The target is methenyltetrahydrofolate cyclohydrolase from Gammaproteobacteria, or possibly one domain of it. The binder, a nanobody, sits against a site made of several helices and adjoining loops. All structures and binding outcomes here come from computational prediction, not from measurement.

Target sequence: MDWHGIQKEVRYLHRELWRKRHSLCPYAGDNPLRLLEPQTIARVLDVQYQELGNLGEQVFSLRGKKFAVAGLVDRQAGRIAVSDGYSDKVKRFTAGHEFGHWVLHPNEVIHRDRPIDGSWLNMPKPAFEKEADFFSACLLLPDNLLKQHFRVRFQTDSRLVFNETAAFHVCSQRAKELVTAQAGSLERELAVARCRSFGGTHFDSLADTFRVSDTAMARRIKELGLIEWP

Starting nanobody: EVQLVESGGGQVETGGSLRLSCQASGSTSDISYEAWFRQRPGKEREFVATIRSYSGRTTYGSSVKGRFTISRDNAKSTVYLQMNSLKPEDTAVYYCYALAQLKHSWGQGTQVTVSS

Predicted complex (target, then binder):
């Protein structure tokens, strides 16, 4: 897997979005999260982006569930499309996944995908699909921005030490379950991703602020090592 | 900026071999991957092979898999395409490609002709 190369391409994309922010998104102000819209990203990549009601009749099967086509890369037409039949969070992550194919996978001339919400990141799949997922996660969940929002909410300079006090503030009803959660599970990260209050302050959850699924946010939190296990 | 120069094209009989080279210059440390594409007469440009800069992972088009090998010499900033068991349908202009800092760079192309 080419994780370093993928991160480098995403950082260049973030830098271009920021540099061109006033022409790309004049109403964004200085809020970098507002630049992470599929239409805006597509303009930097010089690719057409469309949200459409029907992308084709192919059906995907995954763990007994069936899905219609939710994302499309078409290099001959110079376009990327996503189905408008899914939630904002799914459309955004699916679009990021297709941008990943666009940037990283020149051999995928016409490529179709199921809906991608970031909850399936550890599922068995071809390496190039994992690369596109990672591209989307890095794109929509920039490490510096996520760390900034995390540290303000959880009142820390670095990591959240997930002791009994932290568990109580994150989720009082499940504090004991979270403290005793199995090492390697996603339980603590999910609780943090959904968390709407800590230490007497109230805020939008990290998942809602970045407009990704709880699981996509939880996996990103775990990937960045933002929670320390006692 | 990355500039790409291909070489090694020519004429060869069916079943023969050729090795293409692509020399990169400029900001070569910014390359994420390099690839070969080809354009057969009257056809759209099509993917042949790619190699990723950091992992060295390779991927091939289905029509060339098992016959062509892409490799890289980092010291020379050069990517190679070893083409074995050539067929008349491999006749094309072969283009080197690189992605660096979201910018696409193309070589000028080198002609490969495979005779019956």
């Amino acid at each position: 897997m080419d994780w370093h190369g993928i991160q480098k391409e995403v950082r260049y994309l973030h830098r271009e979005l920021w540099r061109k922010r006033h022409s790309l998104c004049p109403y964004a102000g200085d809020n970098p999260l507002r630049l992470l819209e599929p239409q805006t990203i597509a303009r930097v990549l010089d690719v057409q982006y469309q949200e459409l009601g029907n992308l084709g009749e192919q059906v995907f099967s995954l763990r007994g569930k069936k899905f219609a086509v939710a994302g499309l890369v078409d290099r001959q037409a110079g376009r990327i499309a996503v189905s408008d039949g899914y939630s904002d969070k799914v459309k955004r992550f699916t679009a990021g996944h297709e941008f990943g194919h666009w940037v990283l996978h020149p051999n995928e001339v016409i490529h179709r995908d199921r809906p991608i919400d970031g909850s399936w990141l550890n599922m068995p799949k071809p390496a190039f699909e994992k690369e596109a997922d990672f591209f989307s996660a890095c794109l929509l969940l920039p490490d510096n921005l996520l760390k900034q929002h995390f540290r303000v909410r959880f009142q820390t300079d670095s990591r959240l030490v997930f002791n009994e006090t932290a568990a109580f503030h994150v989720c009082s009803q499940r504090a004991k379950e979270l403290v005793t959660a199995q090492a390697g599970s996603l339980e603590r990260e999910l609780a943090v991703a959904r968390c709407r209050s800590f230490g007497g302050t109230h805020f939008d959850s990290l998942a809602d602020t970045f407009r990704v699924s709880d699981t996509a946010m939880a996996r990103r939190i775990k990937e960045l090592g933002l929670i320390e296990w006692p | 900026e990355v500039q790409l120069v291909e070489s090694g094209g020519g004429q060869v009989e069916t079943g023969g071999s050729l090795r293409l080279s692509c020399q990169a210059s400029g900001s070569t440390s910014d390359i994420s991957y390099e690839a070969w594409f080809r354009q057969r007469p009257g056809k759209e440009r099509e993917f042949v092979a790619t190699i990723r800069s950091y992992s060295g992972r390779t991927t091939y088009g289905s029509s060339v898999k098992g016959r062509f090998t892409i490799s890289r010499d980092n010291a020379k900033s050069t990517v190679y395409l070893q083409m074995n068991s050539l067929k008349p349908e491999d006749t094309a202009v072969y283009y080197c490609y690189a992605l660096a800092q979201l910018k696409h760079s193309w070589g000028q192309g080198t002609q490969v002709t495979v005779s019956s």

Numbering runs sequentially along each chain, not by an antibody scheme. At the start, the binder's CDR1 meets target Lys8, Glu9 and Tyr12 and reaches Leu104, while CDR2 forms salt bridges to target Asp2 and Glu131. Leu102 of CDR3 lies among target Glu9, Tyr12, Leu13, Leu45 and Val103, and framework Phe37 and Phe47 rest on the target's Pro106–Asn107 loop.

## Mutant 1: H104W

H104W, in CDR3, is predicted to be beneficial and becomes the running best. Neither histidine nor tryptophan keeps a lasting contact with the target here, so direct contacts do not explain the gain. The binder shifts, bringing its Ser32 against target Gly5, moving its Tyr33 from target Leu104 to Met1, and breaking the salt bridge from its Asp30 to target Lys8.

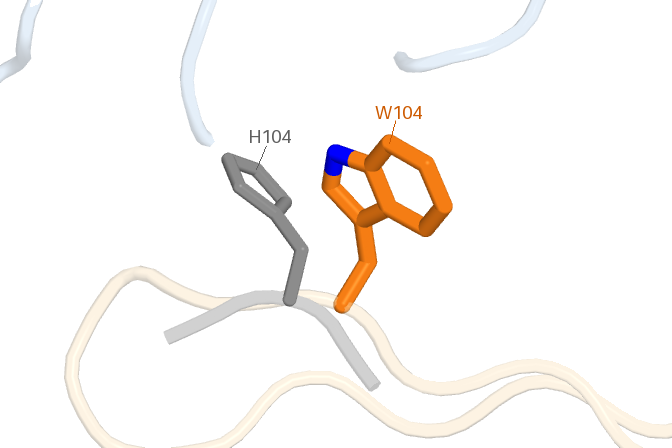
H104W, with the old side chain gray and the new one orange; target residues, blue in close-ups, are too distant to appear. Throughout, dashed lines are the polar contacts of just the one model drawn; the discussion ignores those that don't recur across predictions.

## Mutant 2: R52L

Predicted binding is unchanged by R52L in CDR2, and the mutation is not kept. Leucine lies against target Met1 and Asp2 just as arginine does, which suggests that the positive charge adds little in this pose.

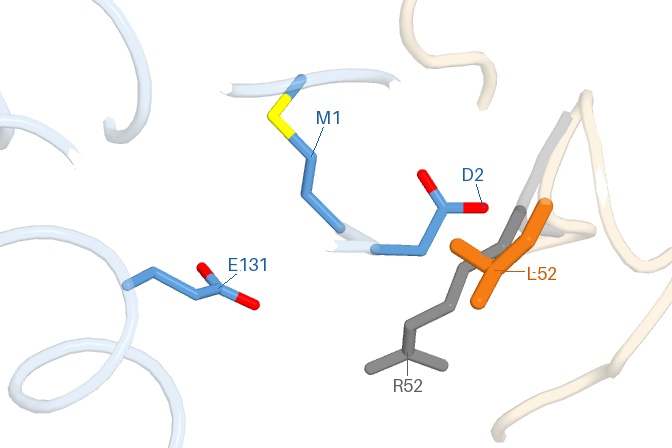
R52L with target Met1, Asp2 and Glu131.

## Mutant 3: S32G/L99I

S32G/L99I gives a large predicted loss and is dropped. In the running best, Ser32 of CDR1 touches target Gly5 and hydrogen-bonds to Glu9, while Leu99 of CDR3 rests on target Glu9 and Val103. Glycine removes the hydroxyl and isoleucine branches closer to the backbone, but the mutant cannot be placed reliably, and this pair alone does not separate the two effects.

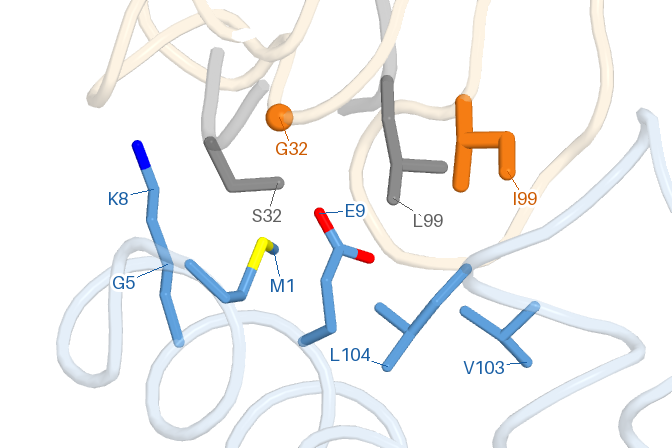
S32G/L99I with target residues including Gly5, Glu9 and Val103.

## Mutant 4: Y54H/Q101I

With Y54H/Q101I, predicted affinity falls sharply, so the running best stands. In CDR2, His54 still touches target His4 but lacks the tyrosine's packing and backbone hydrogen bond with Asp2. In CDR3, Ile101 keeps the glutamine's backbone hydrogen bond to target Glu9 and its contact with Tyr12. Losing the hold on Asp2 may contribute, but the contacts do not account for so large a fall.

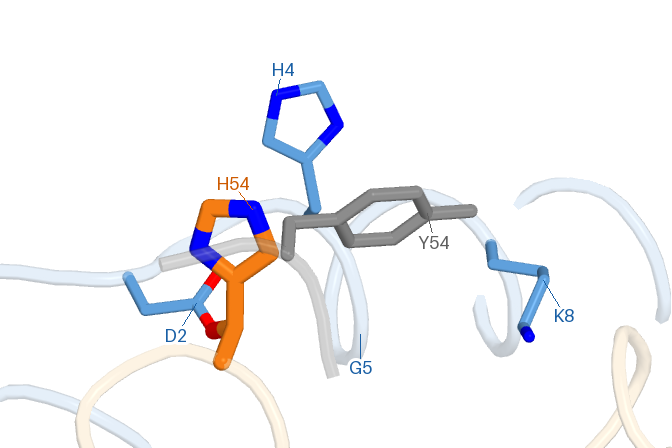
Y54H with target Asp2, His4, Gly5 and Lys8.

## Mutant 5: R52F/L99R

R52F/L99R is expected to be a weaker binder and is set aside. Binder Phe52 touches target Asp2 and Leu104, where arginine touches Met1 and Asp2. Binder Arg99 forms a salt bridge with target Glu9 but gives up the leucine's contact with Val103, and the pose moves. The new charge pair may not repay the lost nonpolar packing, though either mutation could be responsible.

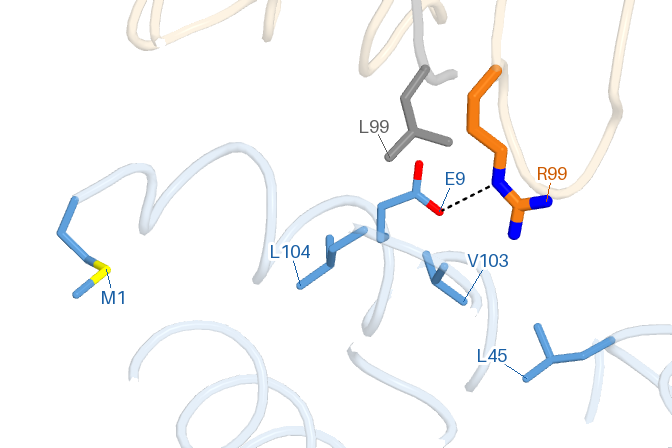
L99R with target residues including Glu9, Val103 and Leu104.

## Mutant 6: L99K

L99K is predicted to be neutral and is not carried forward. The lysine forms a salt bridge with target Glu9 while retaining contact with Val103, as suits a long hydrocarbon chain with a charged tip. The binder also shifts and loses hydrogen bonds from its Ser29 and Ser32 to target Lys8 and Glu9, which may cancel any benefit.

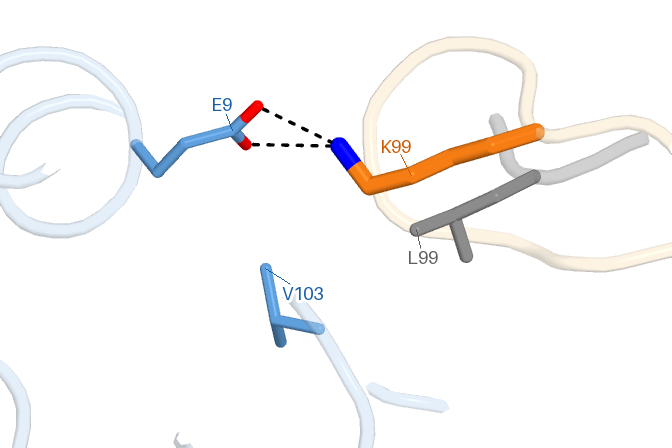
L99K with target Glu9 and Val103, the old binder overlaid on the new pose.

## Mutant 7: L99N

Predicted binding is greatly reduced by L99N, and the running best keeps its leucine. No dependable pose emerges. Asparagine is short and polar, so in this design it plausibly supplies neither the leucine's packing against target Glu9 and Val103 nor the lysine's salt bridge.

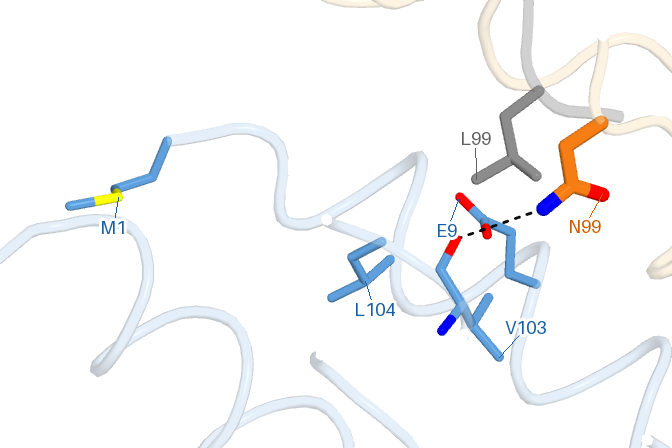
L99N with target Met1, Glu9, Val103 and Leu104.

## Mutant 8: S53A/A100P

S53A/A100P is predicted to be strongly deleterious and is discarded. Beforehand, binder Ser53 only grazes target Asp2, and binder Ala100 only grazes target Glu9. The mutant's placement is uncertain, so contacts explain little. Proline may constrain CDR3 unfavorably, or the serine hydroxyl may help shape CDR2.

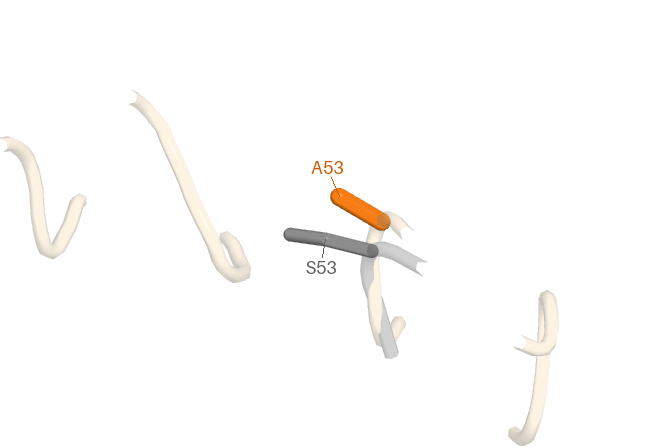
S53A overlaid on the earlier design's pose, with no target residue near enough to draw.

## Mutant 9: S32G

S32G alone leaves predicted affinity about level and is not adopted. Glycine loses the serine's contact with target Gly5 and its hydrogen bond to Glu9. In the shifted pose, binder Tyr33 settles against target Glu9 and Leu104, perhaps compensating. The loss in mutant 3 therefore seems to stem from L99I or from the combination.

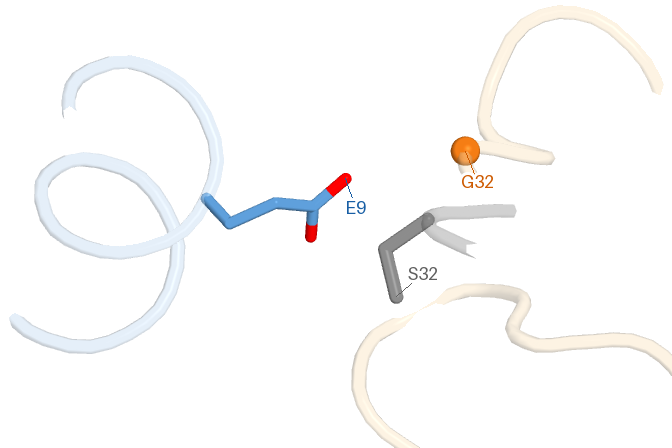
S32G with target Glu9, the old binder overlaid on the new pose.

## Mutant 10: Y54K

Y54K brings neither a predicted gain nor a loss, and the running best stays. Tyrosine contacts target Asp2 and His4, whereas lysine finds no steady partner despite its charge. The binder moves, and its Phe37 and Phe47 pick up target Val109 and Asn107. The ring at position 54 appears dispensable here.

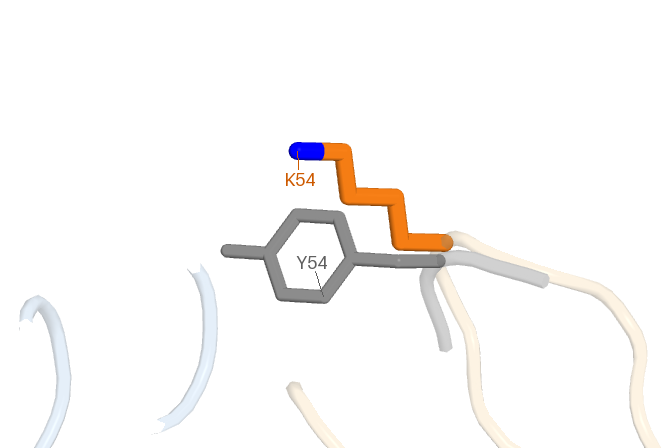
Y54K, the old binder overlaid on the new pose, with no target residue in drawing range.

## Mutant 11: L102V

The CDR3 mutation L102V is predicted to be neutral and is not retained. Valine preserves the backbone hydrogen bond to target Glu9 and the packing with Tyr12, Leu45 and Val103, but no longer presses against Glu9 or Leu13. A smaller nonpolar side chain seems sufficient for this largely hydrophobic patch.

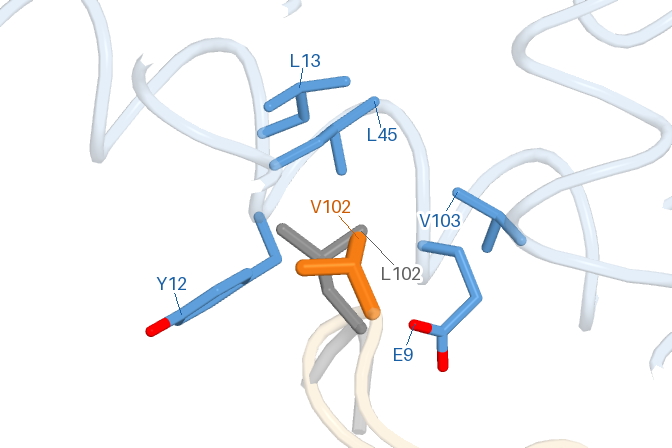
L102V with target Glu9, Tyr12, Leu13, Leu45 and Val103.

## Mutant 12: Y54F/L102Q

Y54F/L102Q is expected to be a much weaker binder and is rejected. It has no trustworthy pose from which to read new contacts. Phenylalanine removes only a hydroxyl from the ring beside target Asp2 and His4, while glutamine puts a polar amide where leucine meets target Leu13, Leu45 and Val103. Since binder position 54 tolerates lysine, L102Q is the likelier cause, although it is not tested alone.

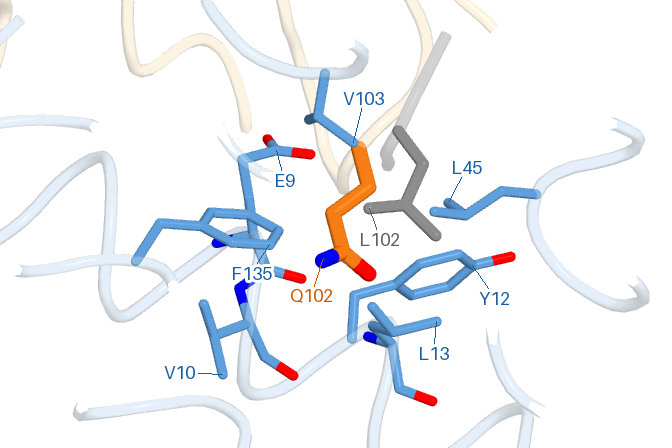
L102Q overlaid on the earlier design's pose, with target residues including Tyr12, Leu13, Leu45 and Val103.

## Mutant 13: D30W/Q101A

Predicted affinity rises sharply with D30W/Q101A, which joins H104W in the running best. In CDR1, Asp30 only brushes target Lys8 and Glu9, and Trp30 has no stable contact. Binder Ala101 loses the glutamine's backbone hydrogen bond to target Glu9 and hardly reaches Tyr12.

These local changes do not explain the gain, and neither mutation can be credited alone. The benefit may come from the accompanying change of pose, which sets binder Tyr33, Ala35 and Phe37 against target Leu104, Pro106 and Val109, respectively.

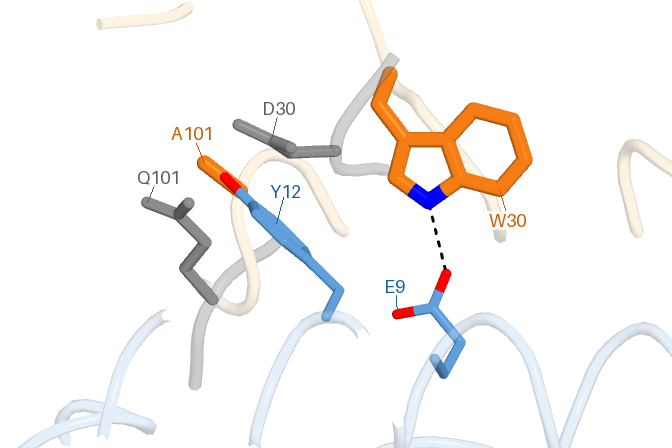
D30W/Q101A with target Glu9 and Tyr12, the old binder overlaid on the new pose.

## Mutant 14: Y54M

Y54M leaves predicted binding essentially unchanged, so tyrosine stays. Binder Tyr54 now leans on target Lys8, which methionine scarcely touches. As with Y54K, giving up the ring's contacts seems to cost little.

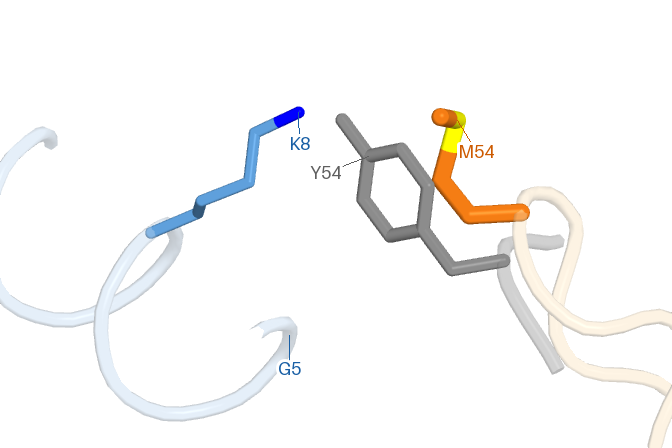
Y54M with target Gly5 and Lys8.

## Mutant 15: Y33H/L99N

Y33H/L99N yields a predicted gain and becomes the running best. In CDR1, His33 keeps the tyrosine's contact with target Leu104 and replaces packing against Glu9 with a hydrogen bond, a plausible match for a carboxylate. Binder Trp30 also settles against target Glu9 and Tyr12, and binder Ala101 against Tyr12.

Binder position 99 only skims target Glu9 and Val103, whether it is leucine or asparagine. With little packing left to lose, L99N may be easier to accommodate than in mutant 7, but the separate effects of the two mutations are unknown.

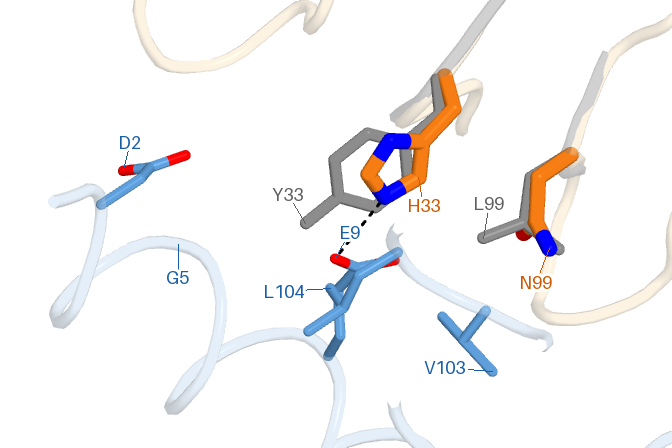
Y33H/L99N with target residues including Glu9, Val103 and Leu104.

## The resulting design

The overall best is mutant 15, which carries D30W/Y33H/L99N/Q101A/H104W. Its modelled interface is confident, and it is predicted to bind far better than the starting nanobody.

Final sequence: EVQLVESGGGQVETGGSLRLSCQASGSTSWISHEAWFRQRPGKEREFVATIRSYSGRTTYGSSVKGRFTISRDNAKSTVYLQMNSLKPEDTAVYYCYANAALKWSWGQGTQVTVSS

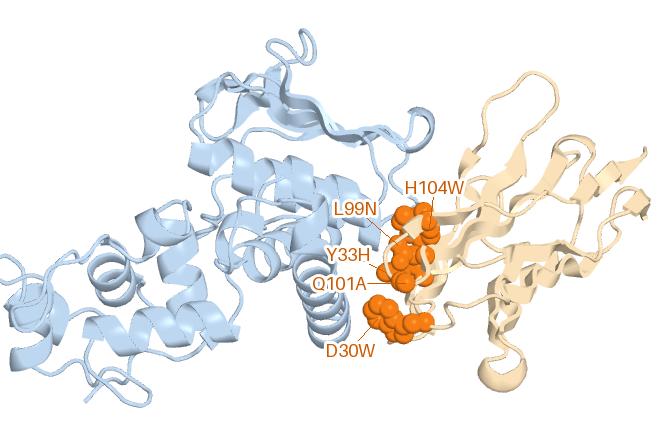
The final complex, with the target pale blue, the binder pale orange and the side chains that differ from the start as orange spheres.

## What the predictions favor

On the target's first helix, the predictions favor a nonpolar side chain, leucine or valine, at binder position 102, against Tyr12 and neighboring Leu45. In the best design, binder Trp30 and Ala101 also cover target Tyr12, while binder Ser32 and His33 offer hydrogen bonds to target Glu9.

Around the target's Pro106, the favored surface is largely aromatic: binder Phe37, Phe47, Tyr97 and Trp104, along with the smaller Ala35 and Thr50. Trp104, initially without a partner, ends up touching target Trp102 too and hydrogen-bonding to its backbone. Binder Arg52 pairs with target Glu131, although leucine serves equally well in an earlier pose, and binder position 54 accepts lysine or methionine.

The predictions argue against a polar residue at binder position 102, isoleucine at 99 and proline at 100, each inferred from a double mutant, and against the pairs Y54H/Q101I and R52F/L99R. A salt bridge from position 99 to target Glu9 brings no predicted gain. Asparagine there is disfavored while the leucine it replaces is packed against the target, yet appears in the best design, so a rejected mutation can merit another look once the pose changes.